The target is a Brevundimonas protein containing an Mrr-like N-terminal domain, a type associated with restriction systems. Its site combines helical surfaces with loops bearing polar and basic side chains. The binder is an antibody Fv, with residues numbered sequentially along each chain. All structures and binding changes described here come from computation, with nothing measured in the laboratory.

Target: MPRGAIDYNRLQQADLTVVAMQIALEHGGAIQTAHLKDLMVQKYRPQGADAQLNANWQENFRQVVGNIISNRRRMQTSMFNLRYADKIRGGFRLTQLGRDFLETVPT

Starting design: VH: QVQLQQSGPELVKPGASVKISCKASGYTFTDSIMNWVKQRPGQGLEWIGRIDIEDGDTNYSEKFKGKATLTADKSSSTAYMHLSSLTSVDSAVYFCARQNIRSPHGLLMDYWGQGTSVTVSS VL: DILLTQSPAILSVSPGERVSLSCRASQSVVFYLHWYQQRTNGSPRPLIKYATILESGIPSRFSGSGSGTDFTLNINSVESEDIADYFCQQAVSDPDTFGAGTKLELK

Modelled complex:
Amino acid sequence: MPRGAIDYNRLQQADLTVVAMQIALEHGGAIQTAHLKDLMVQKYRPQGADAQLNANWQENFRQVVGNIISNRRRMQTSMFNLRYADKIRGGFRLTQLGRDFLETVPT
Amino acid sequence: QVQLQQSGPELVKPGASVKISCKASGYTFTDSIMNWVKQRPGQGLEWIGRIDIEDGDTNYSEKFKGKATLTADKSSSTAYMHLSSLTSVDSAVYFCARQNIRSPHGLLMDYWGQGTSVTVSS
Amino acid sequence: DILLTQSPAILSVSPGERVSLSCRASQSVVFYLHWYQQRTNGSPRPLIKYATILESGIPSRFSGSGSGTDFTLNINSVESEDIADYFCQQAVSDPDTFGAGTKLELK
């Protein structure tokens, strides 16, 4: 598990895609979009003495997460483009290929 | 077992076109994305574009839009690259390179053709 | 476009030496970086996939490390057959890009 504060501004979409897949794996291999957004907000919410919660941060971050799973993006690392997941109503389900990939990802 | 056999060398005049073939064997052709890469002597590798063999979807480097056209023939397990309006800067070795979409590391170009030399002479 | 800067451009070595080849990305590619070997008149051959994973059939003297923007290819004890050009490649964002390469040659 990562420790310490993670700033939304320092994250790349490719990193968040892998995290989204890992969360889905922890939830039986499939996850609804709304549940994923809640879990990722909880995971990446700014904290510490210097942080001020900004209503725009959460709204913007939820949009970023939604973009990861709502469209087939032209990024080669898209989970749908790589066939690591299938779209289901309201979310996505990992394929066996996606699970195999996650086993090779450094932690 | 996996092999990518490219067509032979081309010697052409400026303004001509060429069509390079890349015949695949030893695997299910539609389980791949075929990339094309240019290498000029003494220079690095330049990505031209790729074609998803299953649905024919293409992506090109901006530098090669209008220069290169990628196609594939599923029945012959052959990918093609057409290069138009050739000039001296198009003289290079051109490679096809496979991505295996059934691999958990499918972004790797895991098998490469032997290369096709194109020489544009004045 | 993501620029990959390889250094050094040329590396002269004796057999048995340990060498390190650098690849730096202009923006994060997470771990979606591959290393290829190309011998004179040959085709590129994958060595290391996804920054650190040794490709099947590649000798264990080769290894890769790094993530984000800074990557290293190591050859623990150089052999004469390792004389070649070495390229890094990113596949996170279109267009795919390659480094300019490091030429490994004998002293």

Binder residues carry the label VH or VL, and unlabelled residues belong to the target. Initially, CDR-H3 lies across L82, R83, Y84 and the helix running from L97 to T104. CDR-L1 meets A14, D15, V18 and F101, while CDR-H2 and CDR-L3 converge on Q76. Each trial modifies the best design so far, called the template.

In the first trial, the predicted effect of VH I101->T + VH R102->T + VH H105->Y + VL D96->Y on binding is strongly negative. The original residues pack against R83, place a like charge near it, and hydrogen-bond to T104 and Q76, respectively. The variant has no reliable pose, and no single mutation can be blamed.

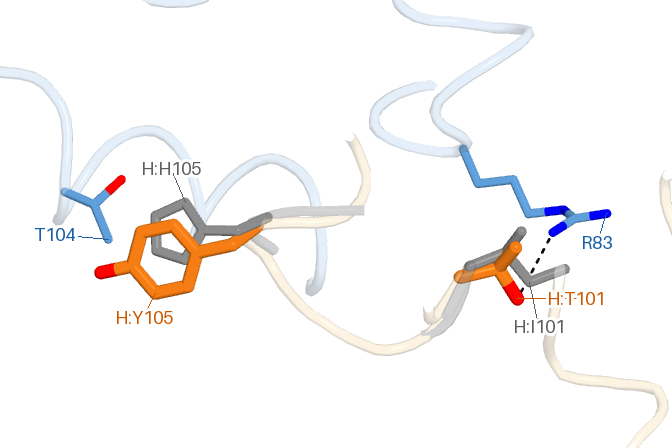
VH I101->T and VH H105->Y beside R83 and T104, with old side chains gray, new ones orange and target residues blue. In every panel, a dashed line is a polar contact in that particular model; a bond that most other predictions lack is treated as absent in the text.

Judged against the template, VH R102->L confers greatly diminished predicted binding. Removing a positive charge near R83 should relieve repulsion, yet the model cannot place this variant with confidence. The contacts do not explain the loss.

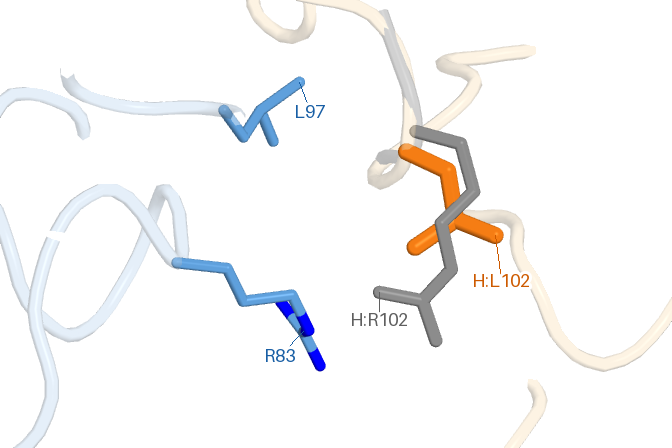
VH R102->L near R83 and L97, overlaid on the template's pose.

For VH D52->M, the computed verdict is favorable, and the variant becomes the template. Neither side chain at this CDR-H2 position holds a steady contact with the target, so any benefit of removing the carboxylate is presumably indirect.

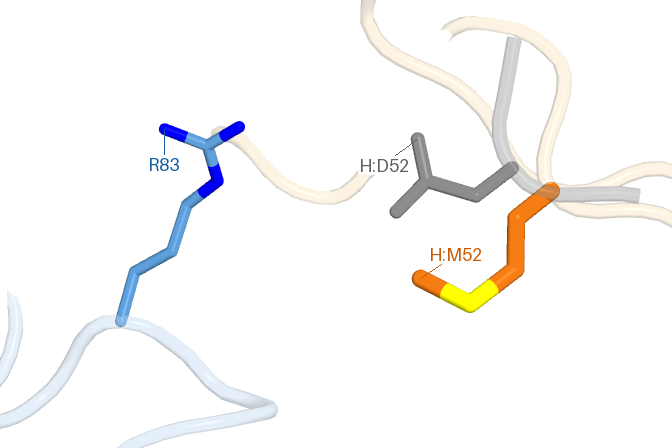
VH D52->M shown with R83.

The combination VH R50->W + VH P104->I + VL F31->P + VL D94->F seems to hurt modelled binding severely, leaving no dependable pose. It disturbs both sides of the site. VH R50 and VL D94 engage Q76, while VL F31 covers F101 and V105. VH P104 rests against L97, D100 and F101 and makes a backbone hydrogen bond to Y84.

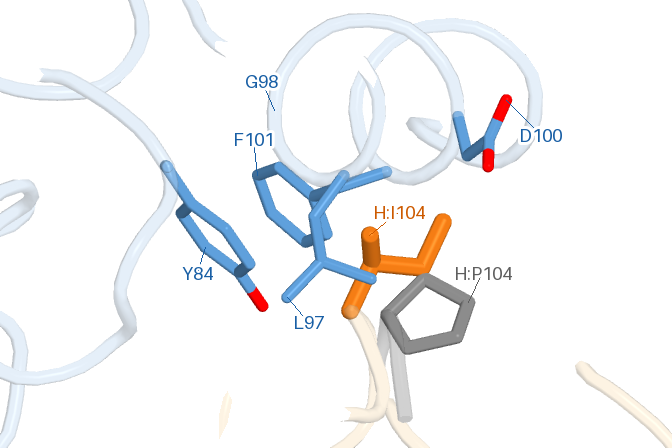
VH P104->I among Y84, L97, D100 and F101, overlaid on the template's pose.

The expected effect of VH Q99->T + VH P104->S + VL I53->M + VL V92->F is sharply negative, and the pose is uncertain. VH Q99 has no steady contact, VL I53 grazes T104, and VL V92 packs against L11. Serine would surrender the proline's rigidity and nonpolar surface, and phenylalanine might crowd L11, but neither effect is isolated.

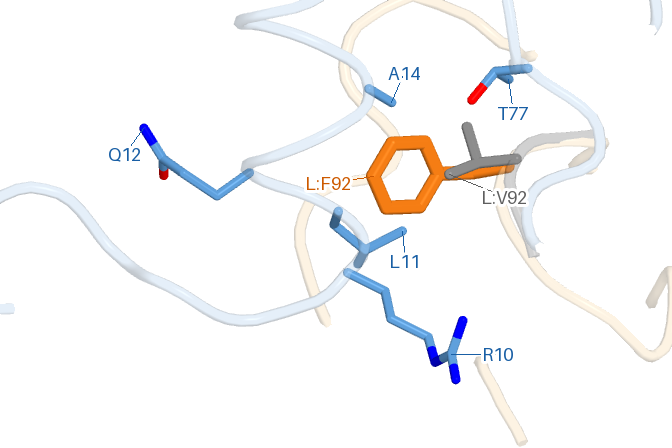
VL V92->F near L11, A14 and T77, overlaid on the template's pose.

Relative to the template, VH D57->Y improves predicted binding and is carried forward. The aspartate has no steady partner, whereas the tyrosine packs against R73, and neighboring VH D55 gains a salt bridge to the same arginine. An aromatic face and a carboxylate are complementary partners for arginine, which plausibly explains the gain.

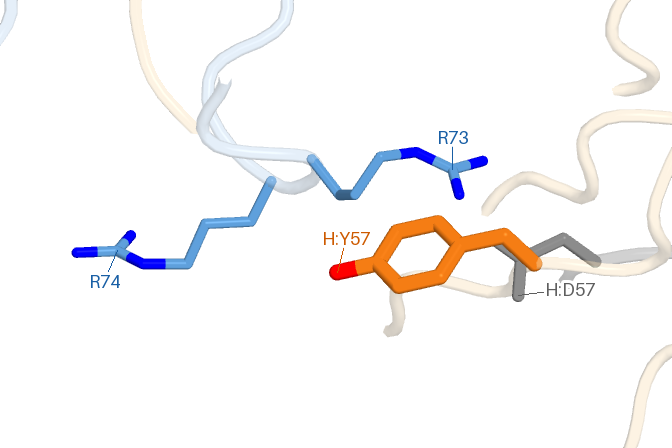
VH D57->Y beside R73 and R74.

With VH I101->T + VH R102->T + VH G106->R + VL D96->Y, the modelled verdict is unfavorable. Both threonines only brush L97, and the isoleucine's packing against R83 is gone. The tyrosine keeps the hydrogen bond to Q76. The new arginine hydrogen-bonds to the L82 backbone but brings a positive charge close to R83, possibly cancelling the relief at VH 102.

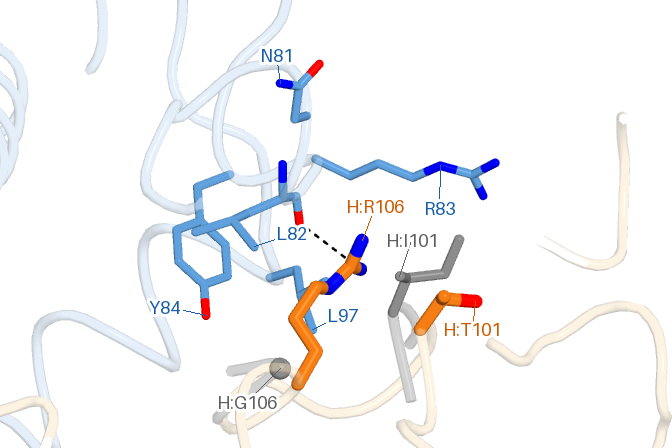
VH G106->R and VH I101->T with L82, R83, Y84 and L97.

The mutation VL I53->Y appears to weaken predicted binding. In place of a glancing CDR-L2 contact, tyrosine packs against T104 and hydrogen-bonds to its backbone, while VH M52 gains contact with N81. These additions do not account for the decline: a richer set of contacts need not make a better interface.

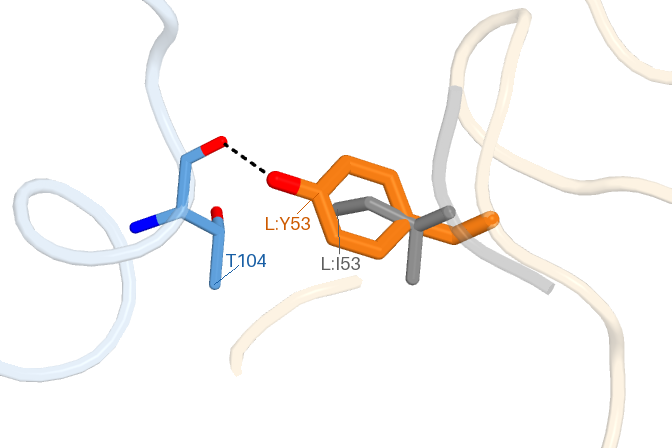
VL I53->Y beside T104.

The computed effect of VH D55->F + VH Y57->L + VH P104->Y + VL F31->Y is a large loss, with no trustworthy pose. The first two mutations remove the carboxylate and ring that hold R73. The others put larger, hydroxyl-bearing side chains at the nonpolar surface around F101. Either disturbance could contribute.

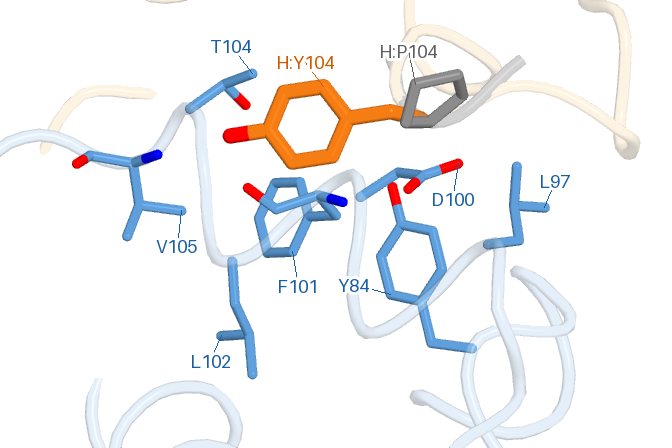
VH P104->Y among Y84, L97, F101 and V105, overlaid on the template's pose.

Compared with the template, VH R50->Q greatly reduces expected binding. The arginine hydrogen-bonds to Q76, which the shorter glutamine scarcely reaches. The backbone hydrogen bond from VL A91 to Q76 also disappears, although VH M52 gains packing against N81. The arginine therefore seems to help position Q76 for both chains.

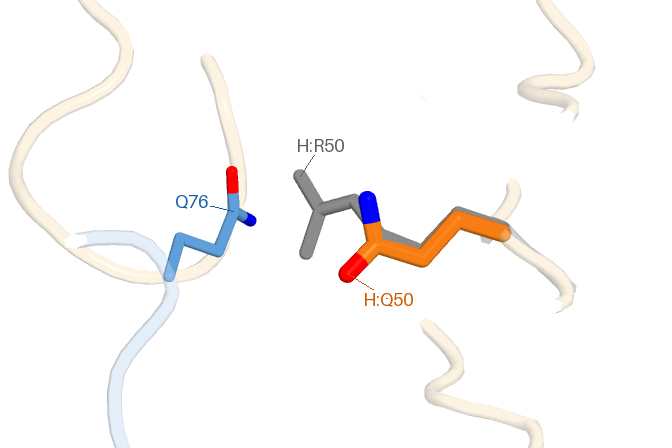
VH R50->Q beside Q76.

For VH R102->M, the predicted verdict is neutral, and the template stands. Methionine removes the like charge and lightly touches R83 and L97. Since leucine fares far worse on an earlier template, charge alone cannot explain this position, and shape or context may matter.

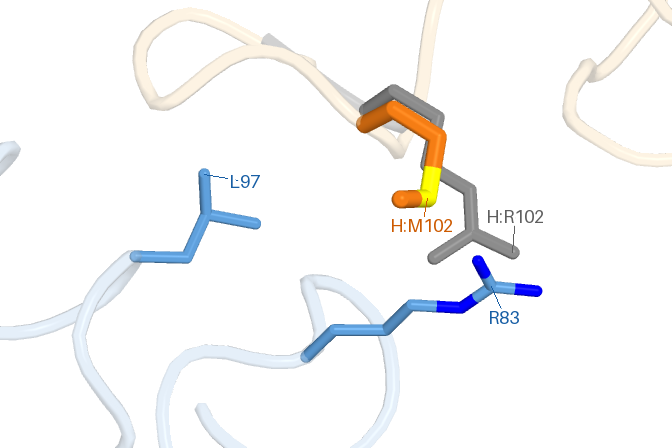
VH R102->M near R83 and L97.

The set VH D55->W + VH P104->R + VH H105->F + VH G106->Y seems very damaging to modelled binding, and no convincing pose emerges. It removes side chains that form a salt bridge to R73 and a hydrogen bond to T104. It also replaces the compact proline and glycine near Y84 with bulky residues, which may not fit.

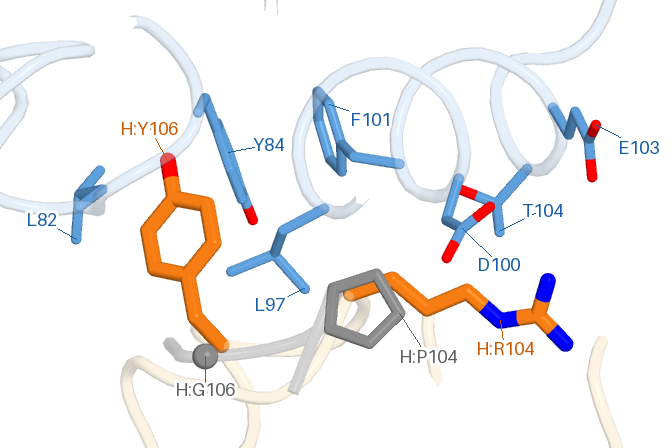
VH P104->R and VH G106->Y with L82, Y84, L97 and F101, overlaid on the template's pose.

The predicted effect of VL S93->P is negative. Serine makes no steady contact, whereas proline packs against L11, and VH R50 and VH Q99 gain contacts with Q76. These gains leave the result unexplained, though proline may constrain CDR-L3 unfavorably.

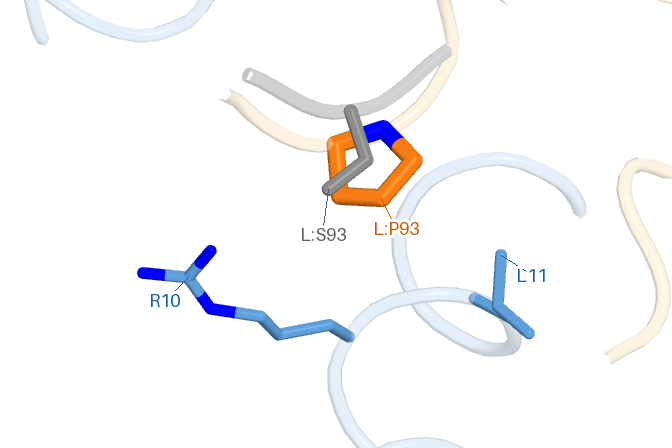
VL S93->P beside R10 and L11.

Judged against the template, VH S103->L leaves computed binding about the same and is not retained. Serine skims Y84 and L97, and leucine skims only L97, while VH H105 gains packing against F101. The side chain at VH 103 appears peripheral.

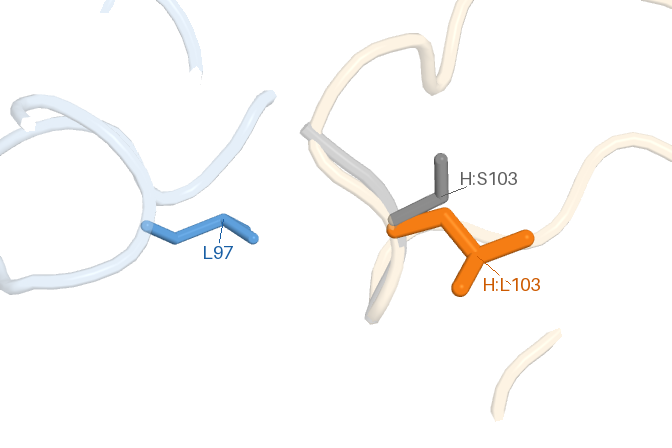
VH S103->L beside L97.

For VH M52->N + VL V30->I, the modelled verdict is favorable, and both mutations enter the template. Asparagine, like methionine, only grazes R73. The larger isoleucine extends the CDR-L1 contact from D15 to Q12 and A14. Elsewhere, VH E54 gains a salt bridge to R83 and VH R50 packs against Q76. Better packing and charge pairing could both help, but the two mutations cannot be credited separately.

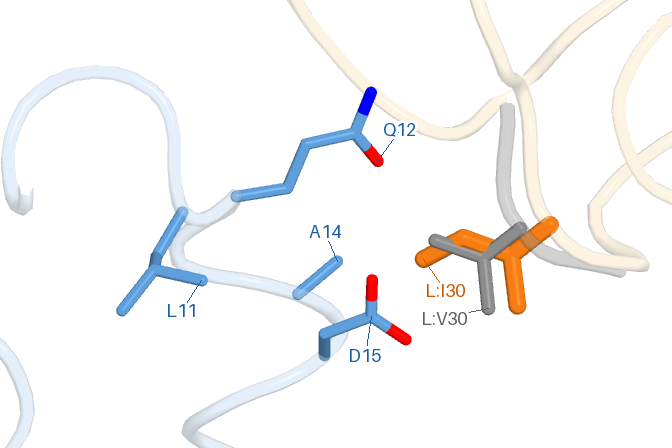
VL V30->I against Q12, A14 and D15.

The pair VH L107->Y + VL S28->I seems to impair predicted binding heavily, leaving the pose unresolved. The leucine nestles against Q76 and L82, where tyrosine may be too large. The template also has a backbone hydrogen bond between VL S28 and Q12, which a β-branched replacement could disturb.

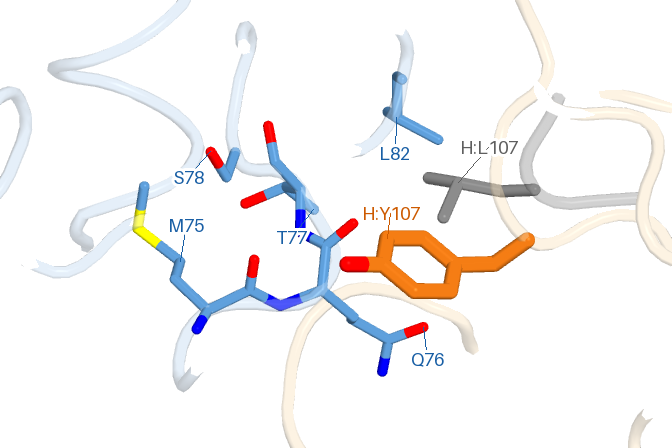
VH L107->Y near Q76, T77 and L82, overlaid on the template's pose.

The expected effect of VH R102->T + VL T52->K + VL E55->D + VL D96->N is positive, and all four are kept. Threonine touches R83 and L97 lightly, as arginine does in this template. Lysine adds packing against P106, VL 55 remains out of steady contact, and asparagine preserves the hydrogen bond to Q76. R73 gains packing from VH N52 and a salt bridge from VH E54. Because VH R102->T also occurs in two losing combinations, its own contribution is uncertain.

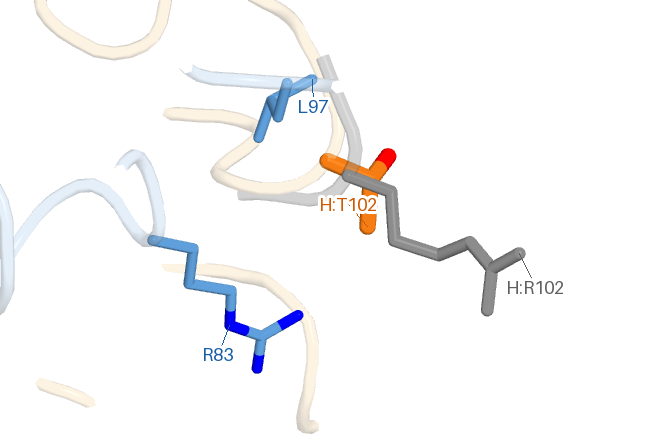
VH R102->T near R83 and L97.

This variant is the best overall, with a confidently modelled interface and far better predicted binding than the start. It carries VH D52->N + VH D57->Y + VH R102->T + VL V30->I + VL T52->K + VL E55->D + VL D96->N.

Final design: VH: QVQLQQSGPELVKPGASVKISCKASGYTFTDSIMNWVKQRPGQGLEWIGRINIEDGYTNYSEKFKGKATLTADKSSSTAYMHLSSLTSVDSAVYFCARQNITSPHGLLMDYWGQGTSVTVSS VL: DILLTQSPAILSVSPGERVSLSCRASQSVIFYLHWYQQRTNGSPRPLIKYAKILDSGIPSRFSGSGSGTDFTLNINSVESEDIADYFCQQAVSDPNTFGAGTKLELK

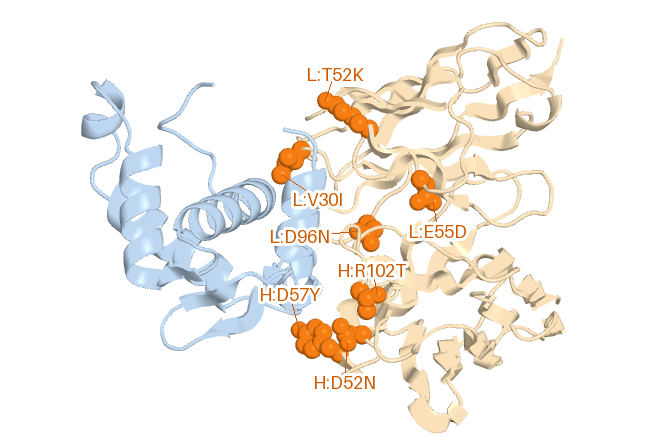
The final complex, with the target pale blue, the binder pale orange and side chains that differ from the start as orange spheres.

The predictions favor a binder that surrounds Q76 with hydrogen bonds, from arginine at VH 50, small polar side chains at VL 94 and VL 96, and the VL A91 backbone, with VH L107 packed alongside. They favor carboxylates facing the target's arginines: VH E54 and VH D55 at R73, joined by a tyrosine ring at VH 57, and VH D31 and VH E54 at R83. The surface around F101 is covered by VH P104, VL F31 and VL Y50, with VH H105 bonding to T104 and isoleucine at VL 30 meeting A14 and D15. Every variant lacking the proline fares badly, though always with other mutations present. On the same evidence, the changes to avoid are glutamine at VH 50, leucine at VH 102, tyrosine at VL 53, proline at VL 93 and, less certainly, added bulk at VH 104, VH 106 and VH 107.